# Reading the interface between a nanobody and a sugar phosphate isomerase

The target is a sugar phosphate isomerase from Bacillaceae, and the sequence used here may cover only one domain of it. The binder is a nanobody of 118 residues.

Target sequence: MGKENGEKMKLLFASTLAWSYPVDVVMKVAKEEKFFGVEVWAEHIWNYGTAPKKIEDTKKELDLALTMHAASWDLNLCALNSGIRQQSVEEIKRSIELAIKIGADNITFHPGKMTLPSFLVSMHEELLIESLDELVRFARREGVTLSLEMMEWKTKEFVTEPNVLKRVIDPFIPHLKTTFDVAHIPLHQDIREVWAATPNVGKIHISDATQDKLHLPLGVGSIKEDALHFFLHTEELPIVIEGFDRSKELTWLKKNLDYVKQGSLV

Starting nanobody: QVQLQESGGGLVQAGGSLRLSCAGSGRTSNIFVWAWFRQAPGKEREFVSSIIVPYGTTVYRDSVKGRFTIARDNAANAVYLQMNSLKPEDTAVYYCAAYDPVTDSLYWGQGTQVTVSS

Structure prediction before any mutation:
Amino acid sequence: MGKENGEKMKLLFASTLAWSYPVDVVMKVAKEEKFFGVEVWAEHIWNYGTAPKKIEDTKKELDLALTMHAASWDLNLCALNSGIRQQSVEEIKRSIELAIKIGADNITFHPGKMTLPSFLVSMHEELLIESLDELVRFARREGVTLSLEMMEWKTKEFVTEPNVLKRVIDPFIPHLKTTFDVAHIPLHQDIREVWAATPNVGKIHISDATQDKLHLPLGVGSIKEDALHFFLHTEELPIVIEGFDRSKELTWLKKNLDYVKQGSLV
Amino acid sequence: QVQLQESGGGLVQAGGSLRLSCAGSGRTSNIFVWAWFRQAPGKEREFVSSIIVPYGTTVYRDSVKGRFTIARDNAANAVYLQMNSLKPEDTAVYYCAAYDPVTDSLYWGQGTQVTVSS
Repeated sequence: MGKENGEKMKLLFASTLAWSYPVDVVMKVAKEEKFFGVEVWAEHIWNYGTAPKKIEDTKKELDLALTMHAASWDLNLCALNSGIRQQSVEEIKRSIELAIKIGADNITFHPGKMTLPSFLVSMHEELLIESLDELVRFARREGVTLSLEMMEWKTKEFVTEPNVLKRVIDPFIPHLKTTFDVAHIPLHQDIREVWAATPNVGKIHISDATQDKLHLPLGVGSIKEDALHFFLHTEELPIVIEGFDRSKELTWLKKNLDYVKQGSLV
Repeated sequence: QVQLQESGGGLVQAGGSLRLSCAGSGRTSNIFVWAWFRQAPGKEREFVSSIIVPYGTTVYRDSVKGRFTIARDNAANAVYLQMNSLKPEDTAVYYCAAYDPVTDSLYWGQGTQVTVSS
């Protein structure tokens, strides 16, 4: 659908939009619906215990691209407690190793959260940079690309704006990429200005949002249609439709597909 | 409730050393973080180093790692910043800070001038 004019749109969806199925089944859905690929969540693989070899074989059979969302639940790359921080680094390395085994690249991961008040954010930034140094060196040795996500504006998030993102990734450019998540940008901001200011983007996450909810199906929220269309027409970068759907009917994936088809992206 | 007084600043040649001290008085038993910040003329105040009391974790701004060392003396109710291999760009007023999570209060000292001449 998105390949009609000789330029290649790399449209993927997050495996979490089909949480009720193991990843190898999700990949079959992606092939049937003519997606470029799937962004596989590490926790999705581990939740089902799906063998990495099965995923790798399915990737080859179906000729799909895979990107990854690294483990993020209960991790903190800038934790004050050095044991928690060190283990969080090790869990991201486990995600990188999993990506290699399944043939995935462009691995999105979260920066972590503050545990002190915001006027001490610099302490968390320095701890994050130490974790990034270790992770970027590891990823380079393994030949994979890491992509640090710019987070939503919520309590204890601090890597939420382009200038903060630039500060923490600057020592690691060009090797460390960033993930731009359309839904993380506050609705009142000019998202195209934020986009233009965001450094070294290697992947787009896209979903709809309201002031109260993130990662809604496209067209269900309050993000302006021209903004959604702008990002869905981005070429040269992977575009990952995000969401979390536990239904067996794949209701949210279907809503996202209907939006993409109606938007003349065919 | 907490008062902080810095000392030990002064003029030093590049490559030299200084040791800053911060003496705390008042209700210091609940201090969770001791920190040093600095502010150069015409610039915003910036984080230099901290020590997180319950964990003993020390944190340093990247530009001072390996040159500066923070240490706490609980018996003397004090924190220190040993500054070695000083550079002209380290020139600033250095402030001690202390954070008390019980009152959610951040306390500041008055500052001490550090000048590094080339």

The site on the target combines loop residues (Leu80, Asn81, Leu116, Pro117, Phe119 and Leu120) with helical ones (Ser122, Met123, Glu126, Leu127 and Glu130). Residues are numbered sequentially along each chain, without an antibody numbering scheme.

All structures and outcomes here are computed predictions, not laboratory measurements. Each candidate carries one mutation in the nanobody and is compared with the baseline, the best design up to that point, which is initially the starting sequence.

## The CDR1 and CDR2 loops

Tyr55 in CDR2 rests against the target's Leu80. What is the predicted effect of Tyr55 to Lys on binding?

Neutral. The lysine keeps no consistent contact with the target, yet the candidate fares about as well as the baseline, which stays in place. The contact between the aromatic ring and Leu80 therefore seems dispensable, perhaps because the binder's Phe32 and Ile52 also cover that leucine.

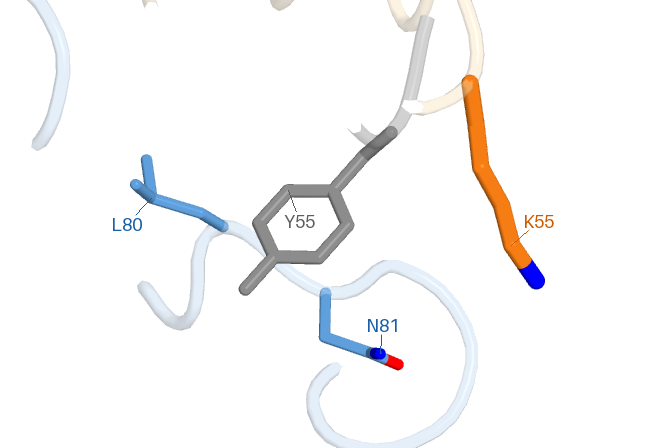
Tyr55 to Lys near the target's Leu80 and Asn81, with the old side chain in gray, the new one in orange and target residues in blue. These views use one predicted model apiece and draw its polar contacts as dashes; the description keeps to bonds found in a majority of the models.

Asn30 in CDR1 has no lasting contact with the target. Is Asn30 to Asp expected to be a help, a hindrance or neither for binding?

Neither, really, so the baseline keeps Asn30. Aspartate has nearly the same shape and adds a negative charge, but it finds no steady partner either. The position is probably too far from the target for the charge to matter.

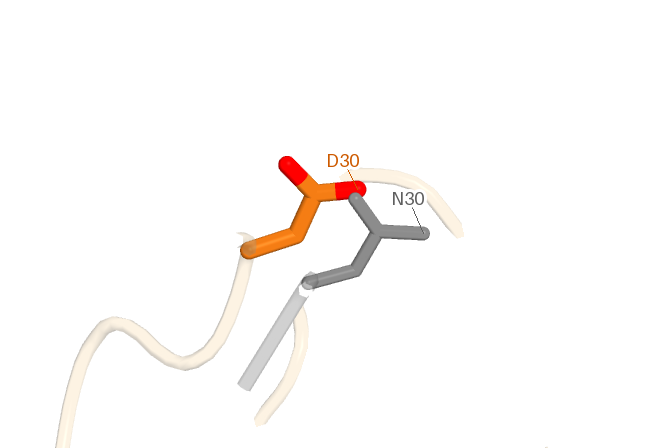
Asn30 to Asp, with no target residue near enough to be drawn.

## Across from the target's helix

Val59 in CDR2 nestles against the target's Met123, Glu126 and Leu127. Briefly, what does Val59 to Arg do to predicted binding?

It impairs it severely, and the mutation is dropped. The candidate has no reliably modelled position on the target, so its contacts cannot be read. Arginine might seem a natural partner for Glu126, but the valine also covers two hydrophobic side chains. A long, charged residue is probably a poor fit against them.

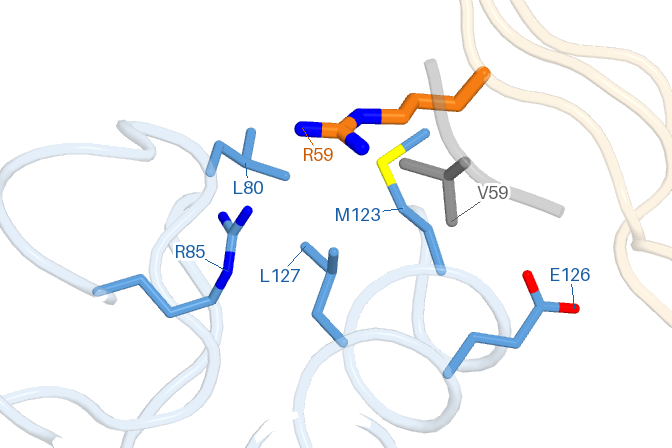
Val59 to Arg, shown with the target's Leu80, Arg85, Met123, Glu126 and Leu127.

Ser50, also in CDR2, lies against the target's Met123. Is the nanobody predicted to bind better with Ser50 to Met?

No, much worse, and the baseline is unchanged. No trustworthy arrangement of the complex emerges. Two methionines can pack well together when they have room, so the likely problem is space: a long side chain here may intrude where the target's Met123 sits.

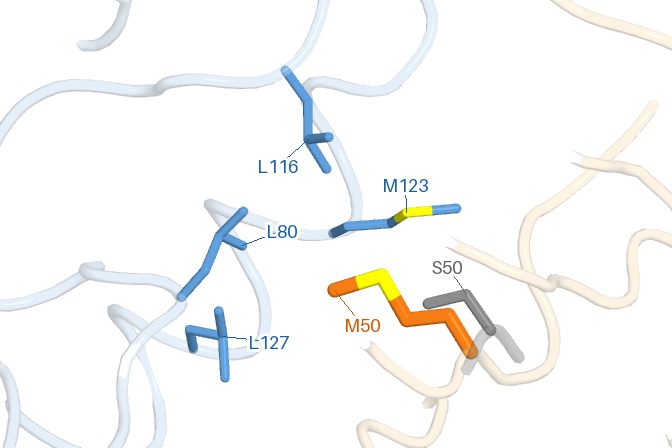
Ser50 to Met, shown with the target's Leu80, Leu116, Met123 and Leu127.

In the baseline, the binder's Val59 still touches Met123, Glu126 and Leu127 on the target. What effect is Val59 to Asp computed to have on binding?

Negative, and strongly so. The candidate cannot be placed on the target with confidence and is set aside. Aspartate is close to valine in size, but it would put a negative charge beside hydrophobic residues and near the target's Glu126. Since both signs of charge fare badly, the position appears to need a nonpolar side chain.

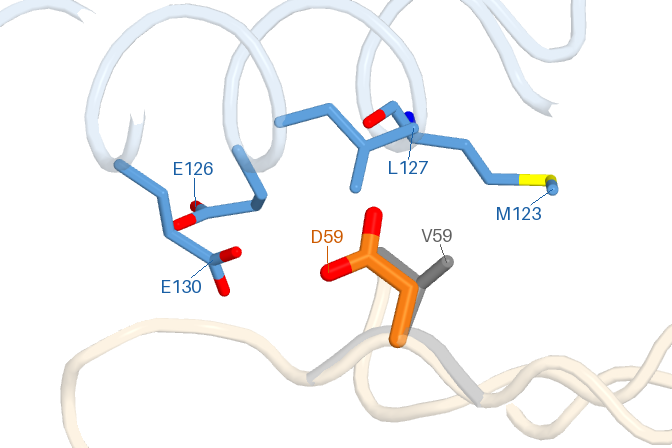
Val59 to Asp, overlaid on the earlier design's pose, with the target's Met123, Glu126, Leu127 and Glu130.

The binder's Ser50 offers a small hydroxyl-bearing side chain to the target's Met123. What is the verdict on Ser50 to His for predicted binding: a help, a hindrance or neither?

A major hindrance, so the serine stays. Again the binding geometry is too uncertain to interpret. Histidine is a rigid, polar ring and methionine a flexible, nonpolar chain, but both are much larger than serine. Their shared bulk is the simplest explanation.

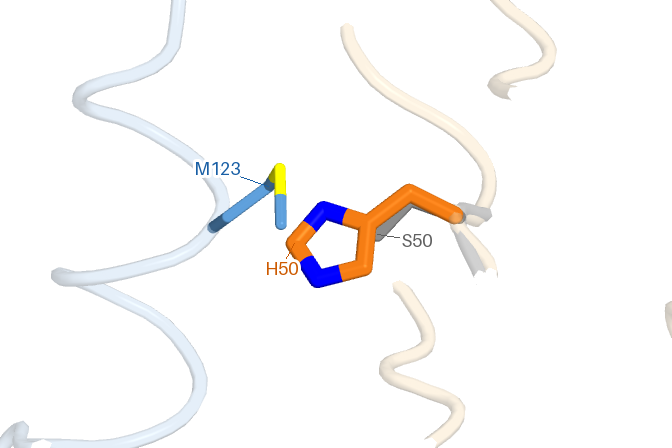
Ser50 to His, overlaid on the earlier design's pose, with the target's Met123.

The binder's Val59 meets the target's Met123, Glu126 and Leu127 with a branched hydrocarbon side chain. In brief, how does Val59 to Ala affect modelled binding?

It weakens it, though less than either charged replacement, and the valine is retained. This candidate also lacks a dependable placement. Alanine is nonpolar but has two fewer carbons, and probably cannot fill the space against the helix. Together, the three replacements suggest that this position needs both hydrophobic character and enough volume.

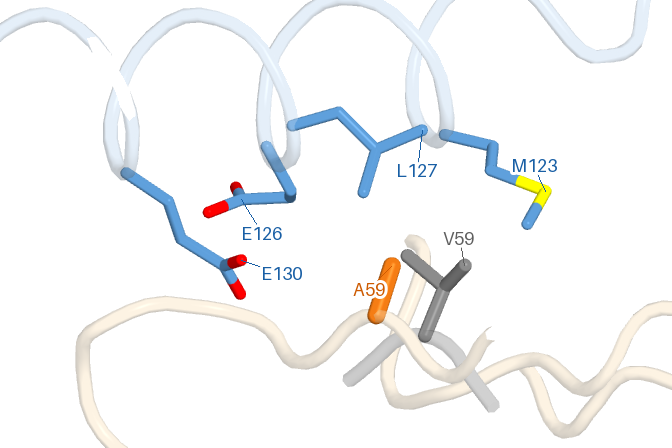
Val59 to Ala, shown with the target's Met123, Glu126, Leu127 and Glu130.

## Around the target's Pro117 and Met123

Asp104 in CDR3 only grazes the target's Pro117. Is binding expected to be better with Asp104 to Met?

No, about the same, and the baseline stands. The methionine forms no persistent contact with the target. A hydrophobic side chain pays off when it has a surface to bury, and this peripheral position apparently gives it none.

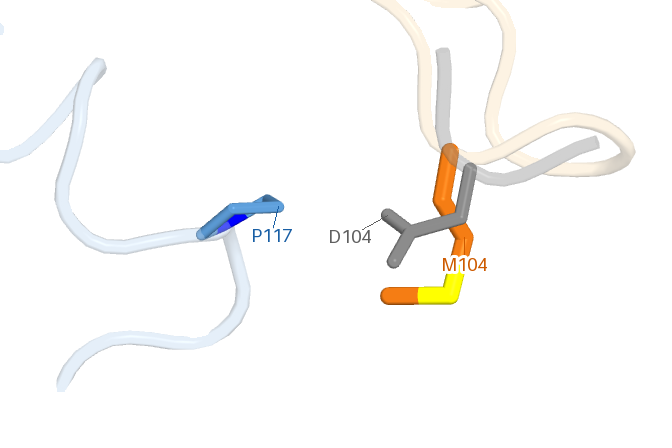
Asp104 to Met, shown with the target's Pro117.

Val33 in CDR1 sits against the target's Leu116 and Met123. Which word describes the predicted effect of Val33 to Thr on binding?

Negative, by a wide margin, so Val33 remains. The complex no longer settles into a credible arrangement. Threonine has almost the shape of valine, with a hydroxyl in place of one methyl group, which points to polarity as the cause. Burying that hydroxyl between leucine and methionine would strip away its water without offering a good hydrogen-bond partner.

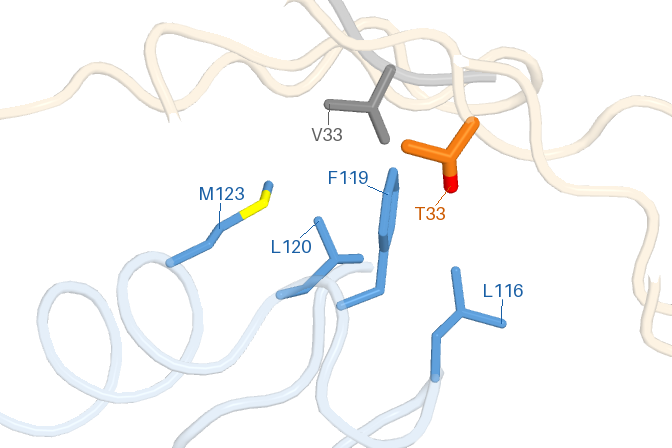
Val33 to Thr, shown with the target's Leu116, Phe119, Leu120 and Met123.

Ile52 in CDR2 spans the target's Leu80 and Met123. Would Ile52 to Met help predicted binding, hinder it or do neither?

It would hinder it, and the mutation is not kept. The candidate's position on the target is uncertain, so contacts offer no explanation. Both residues are hydrophobic and similar in volume, which suggests that shape matters. Branched isoleucine may hold a fit that the longer, more flexible methionine cannot.

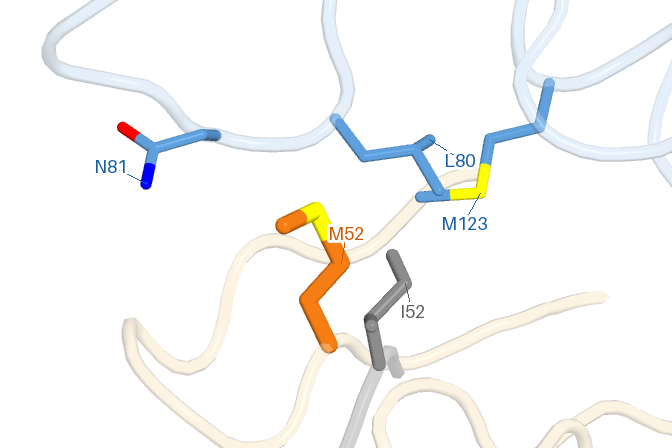
Ile52 to Met, shown with the target's Leu80, Asn81 and Met123.

The binder's Ser50 remains in contact with the target's Met123. Briefly, what does Ser50 to Gly mean for computed binding?

It improves it, and this candidate becomes the baseline. Glycine has no side chain and only brushes Met123, while the binder's Val33 gains a contact with the target's Leu120. Removing the serine may give Met123 room and let the neighbouring hydrophobic surfaces close together. This fits the results with methionine and histidine: among the residues tried here, the smallest does best.

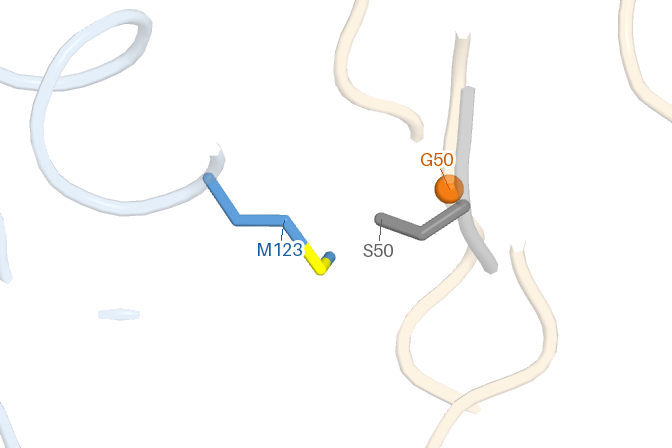
Ser50 to Gly, shown with the target's Met123.

## CDR3 and the edge of CDR2

In the Gly50 baseline, Tyr99 of CDR3 lies across the target's Leu116, Pro117 and Leu120. Does the prediction show better binding with Tyr99 to Val?

No, worse, so the tyrosine is kept. Valine touches the target's Phe119 and Leu120 but not Leu116 or Pro117, and the binder's Val33 also loses its contact with Leu116. The broad aromatic ring probably covers this loop in a way that a small side chain cannot, and may help seat neighbouring residues too.

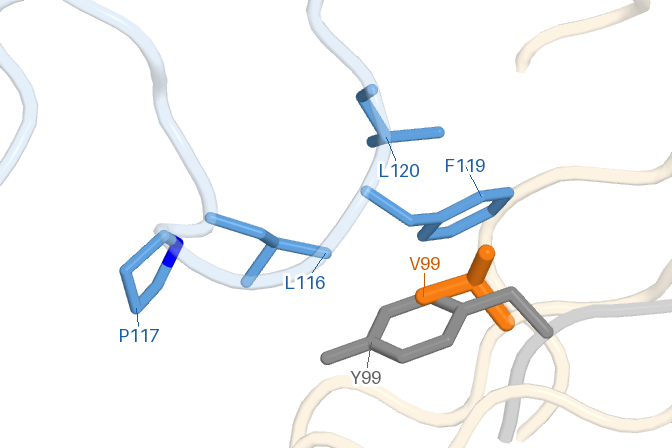
Tyr99 to Val, shown with the target's Leu116, Pro117, Phe119 and Leu120.

Ile51 in CDR2 makes only glancing contact with the target's Met123. What is the expected effect of Ile51 to Gln on binding?

Neutral, leaving the baseline as it is. Glutamine has the same marginal contact. Neighbouring side chains in a strand alternate in direction, so this one probably points away from the target even though positions 50 and 52 face it.

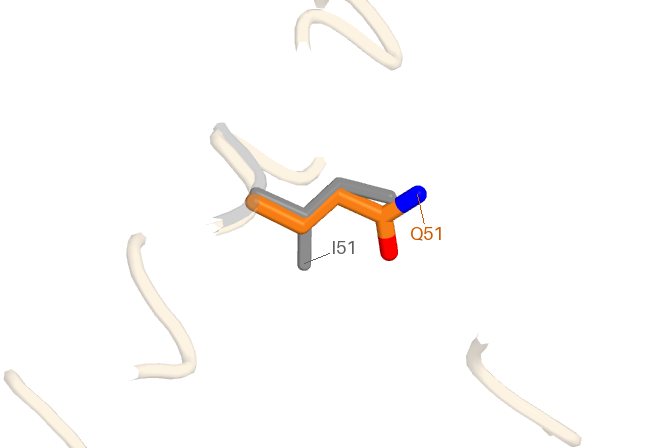
Ile51 to Gln, with no target residue within drawing range.

Leu106 in CDR3 leans on the target's Phe119. For predicted binding, is Leu106 to Glu a help, a hindrance or neither?

A help, and Glu106 joins Gly50 in the baseline. The glutamate still lies against Phe119, and the binder's framework residue Trp108 now reaches that ring as well. No salt bridge to the target appears, so the contacts do not show a role for the charge. Glutamate's methylene groups may preserve the packing while its tip stays in water, leaving Trp108 room to approach.

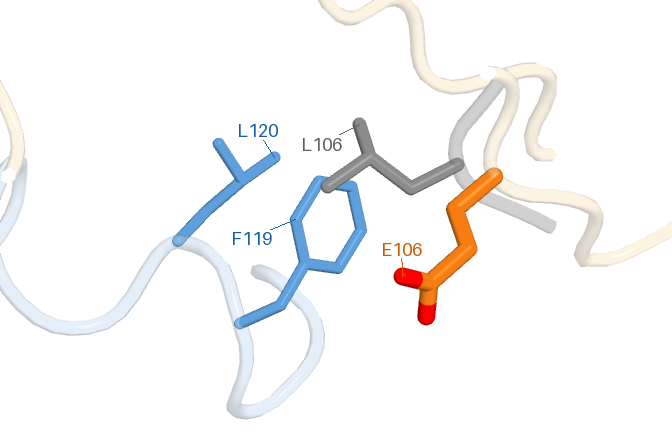
Leu106 to Glu, shown with the target's Phe119 and Leu120.

The binder's Glu106 now rests against the target's Phe119. In short, what does Glu106 to Trp do to predicted binding?

It impairs it greatly, and the glutamate stays. Tryptophan contacts the target's Leu120 instead of Phe119, and the interface shifts. The binder's Phe32 and Val33 both trade the target's Leu116 for Phe119, Val33 also loses Leu120, and the binder's Phe47 picks up the target's Glu126. The bulky ring probably pushes the partners out of their earlier fit, and the new contacts do not appear to compensate.

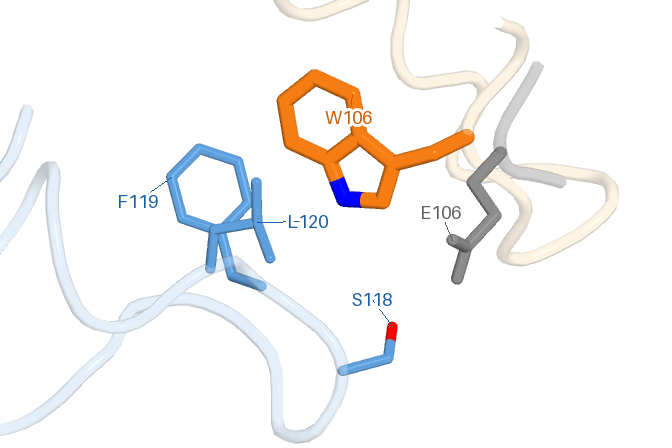
Glu106 to Trp, shown with the target's Ser118, Phe119 and Leu120.

## The whole interface

The best design carries two mutations, Ser50 to Gly and Leu106 to Glu. It is predicted to bind far better than the starting nanobody, although its modelled interface is only moderately confident.

Final nanobody: QVQLQESGGGLVQAGGSLRLSCAGSGRTSNIFVWAWFRQAPGKEREFVSGIIVPYGTTVYRDSVKGRFTIARDNAANAVYLQMNSLKPEDTAVYYCAAYDPVTDSEYWGQGTQVTVSS

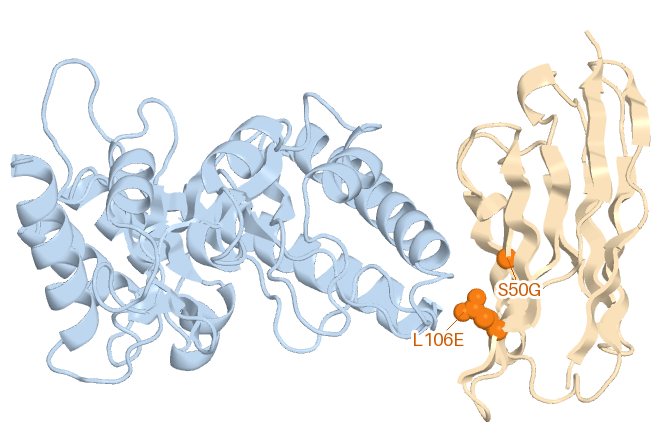
The whole final complex, with the target in pale blue, the binder in pale orange and the changes from the start, Ser50 to Gly and Leu106 to Glu, as orange spheres.

The predictions favor a closely fitted hydrophobic surface around the target's Met123 and the nearby Leu80, Leu116, Leu120 and Leu127. On the binder, that means branched, nonpolar side chains at Val33, Ile52 and Val59, with glycine leaving room at position 50. For the target's loop from Leu116 to Leu120, they favor the broad ring of the binder's Tyr99, with Glu106 and Trp108 alongside the target's Phe119.

The binder's Phe32, Phe37 and Phe47 add aromatic packing, and its Lys65 forms salt bridges with the target's Glu126 and Glu130, though none of these is tested by mutation. Binder positions 30, 51, 55 and 104 each tolerate the one replacement tried.

The predictions argue against bulk at binder position 50, a hydroxyl at 33, methionine at 52, charge or a smaller side chain at 59, valine in place of the ring at 99 and tryptophan at 106. Above all, they favor matching the space available, since simply adding hydrophobic bulk brings no gain in these candidates.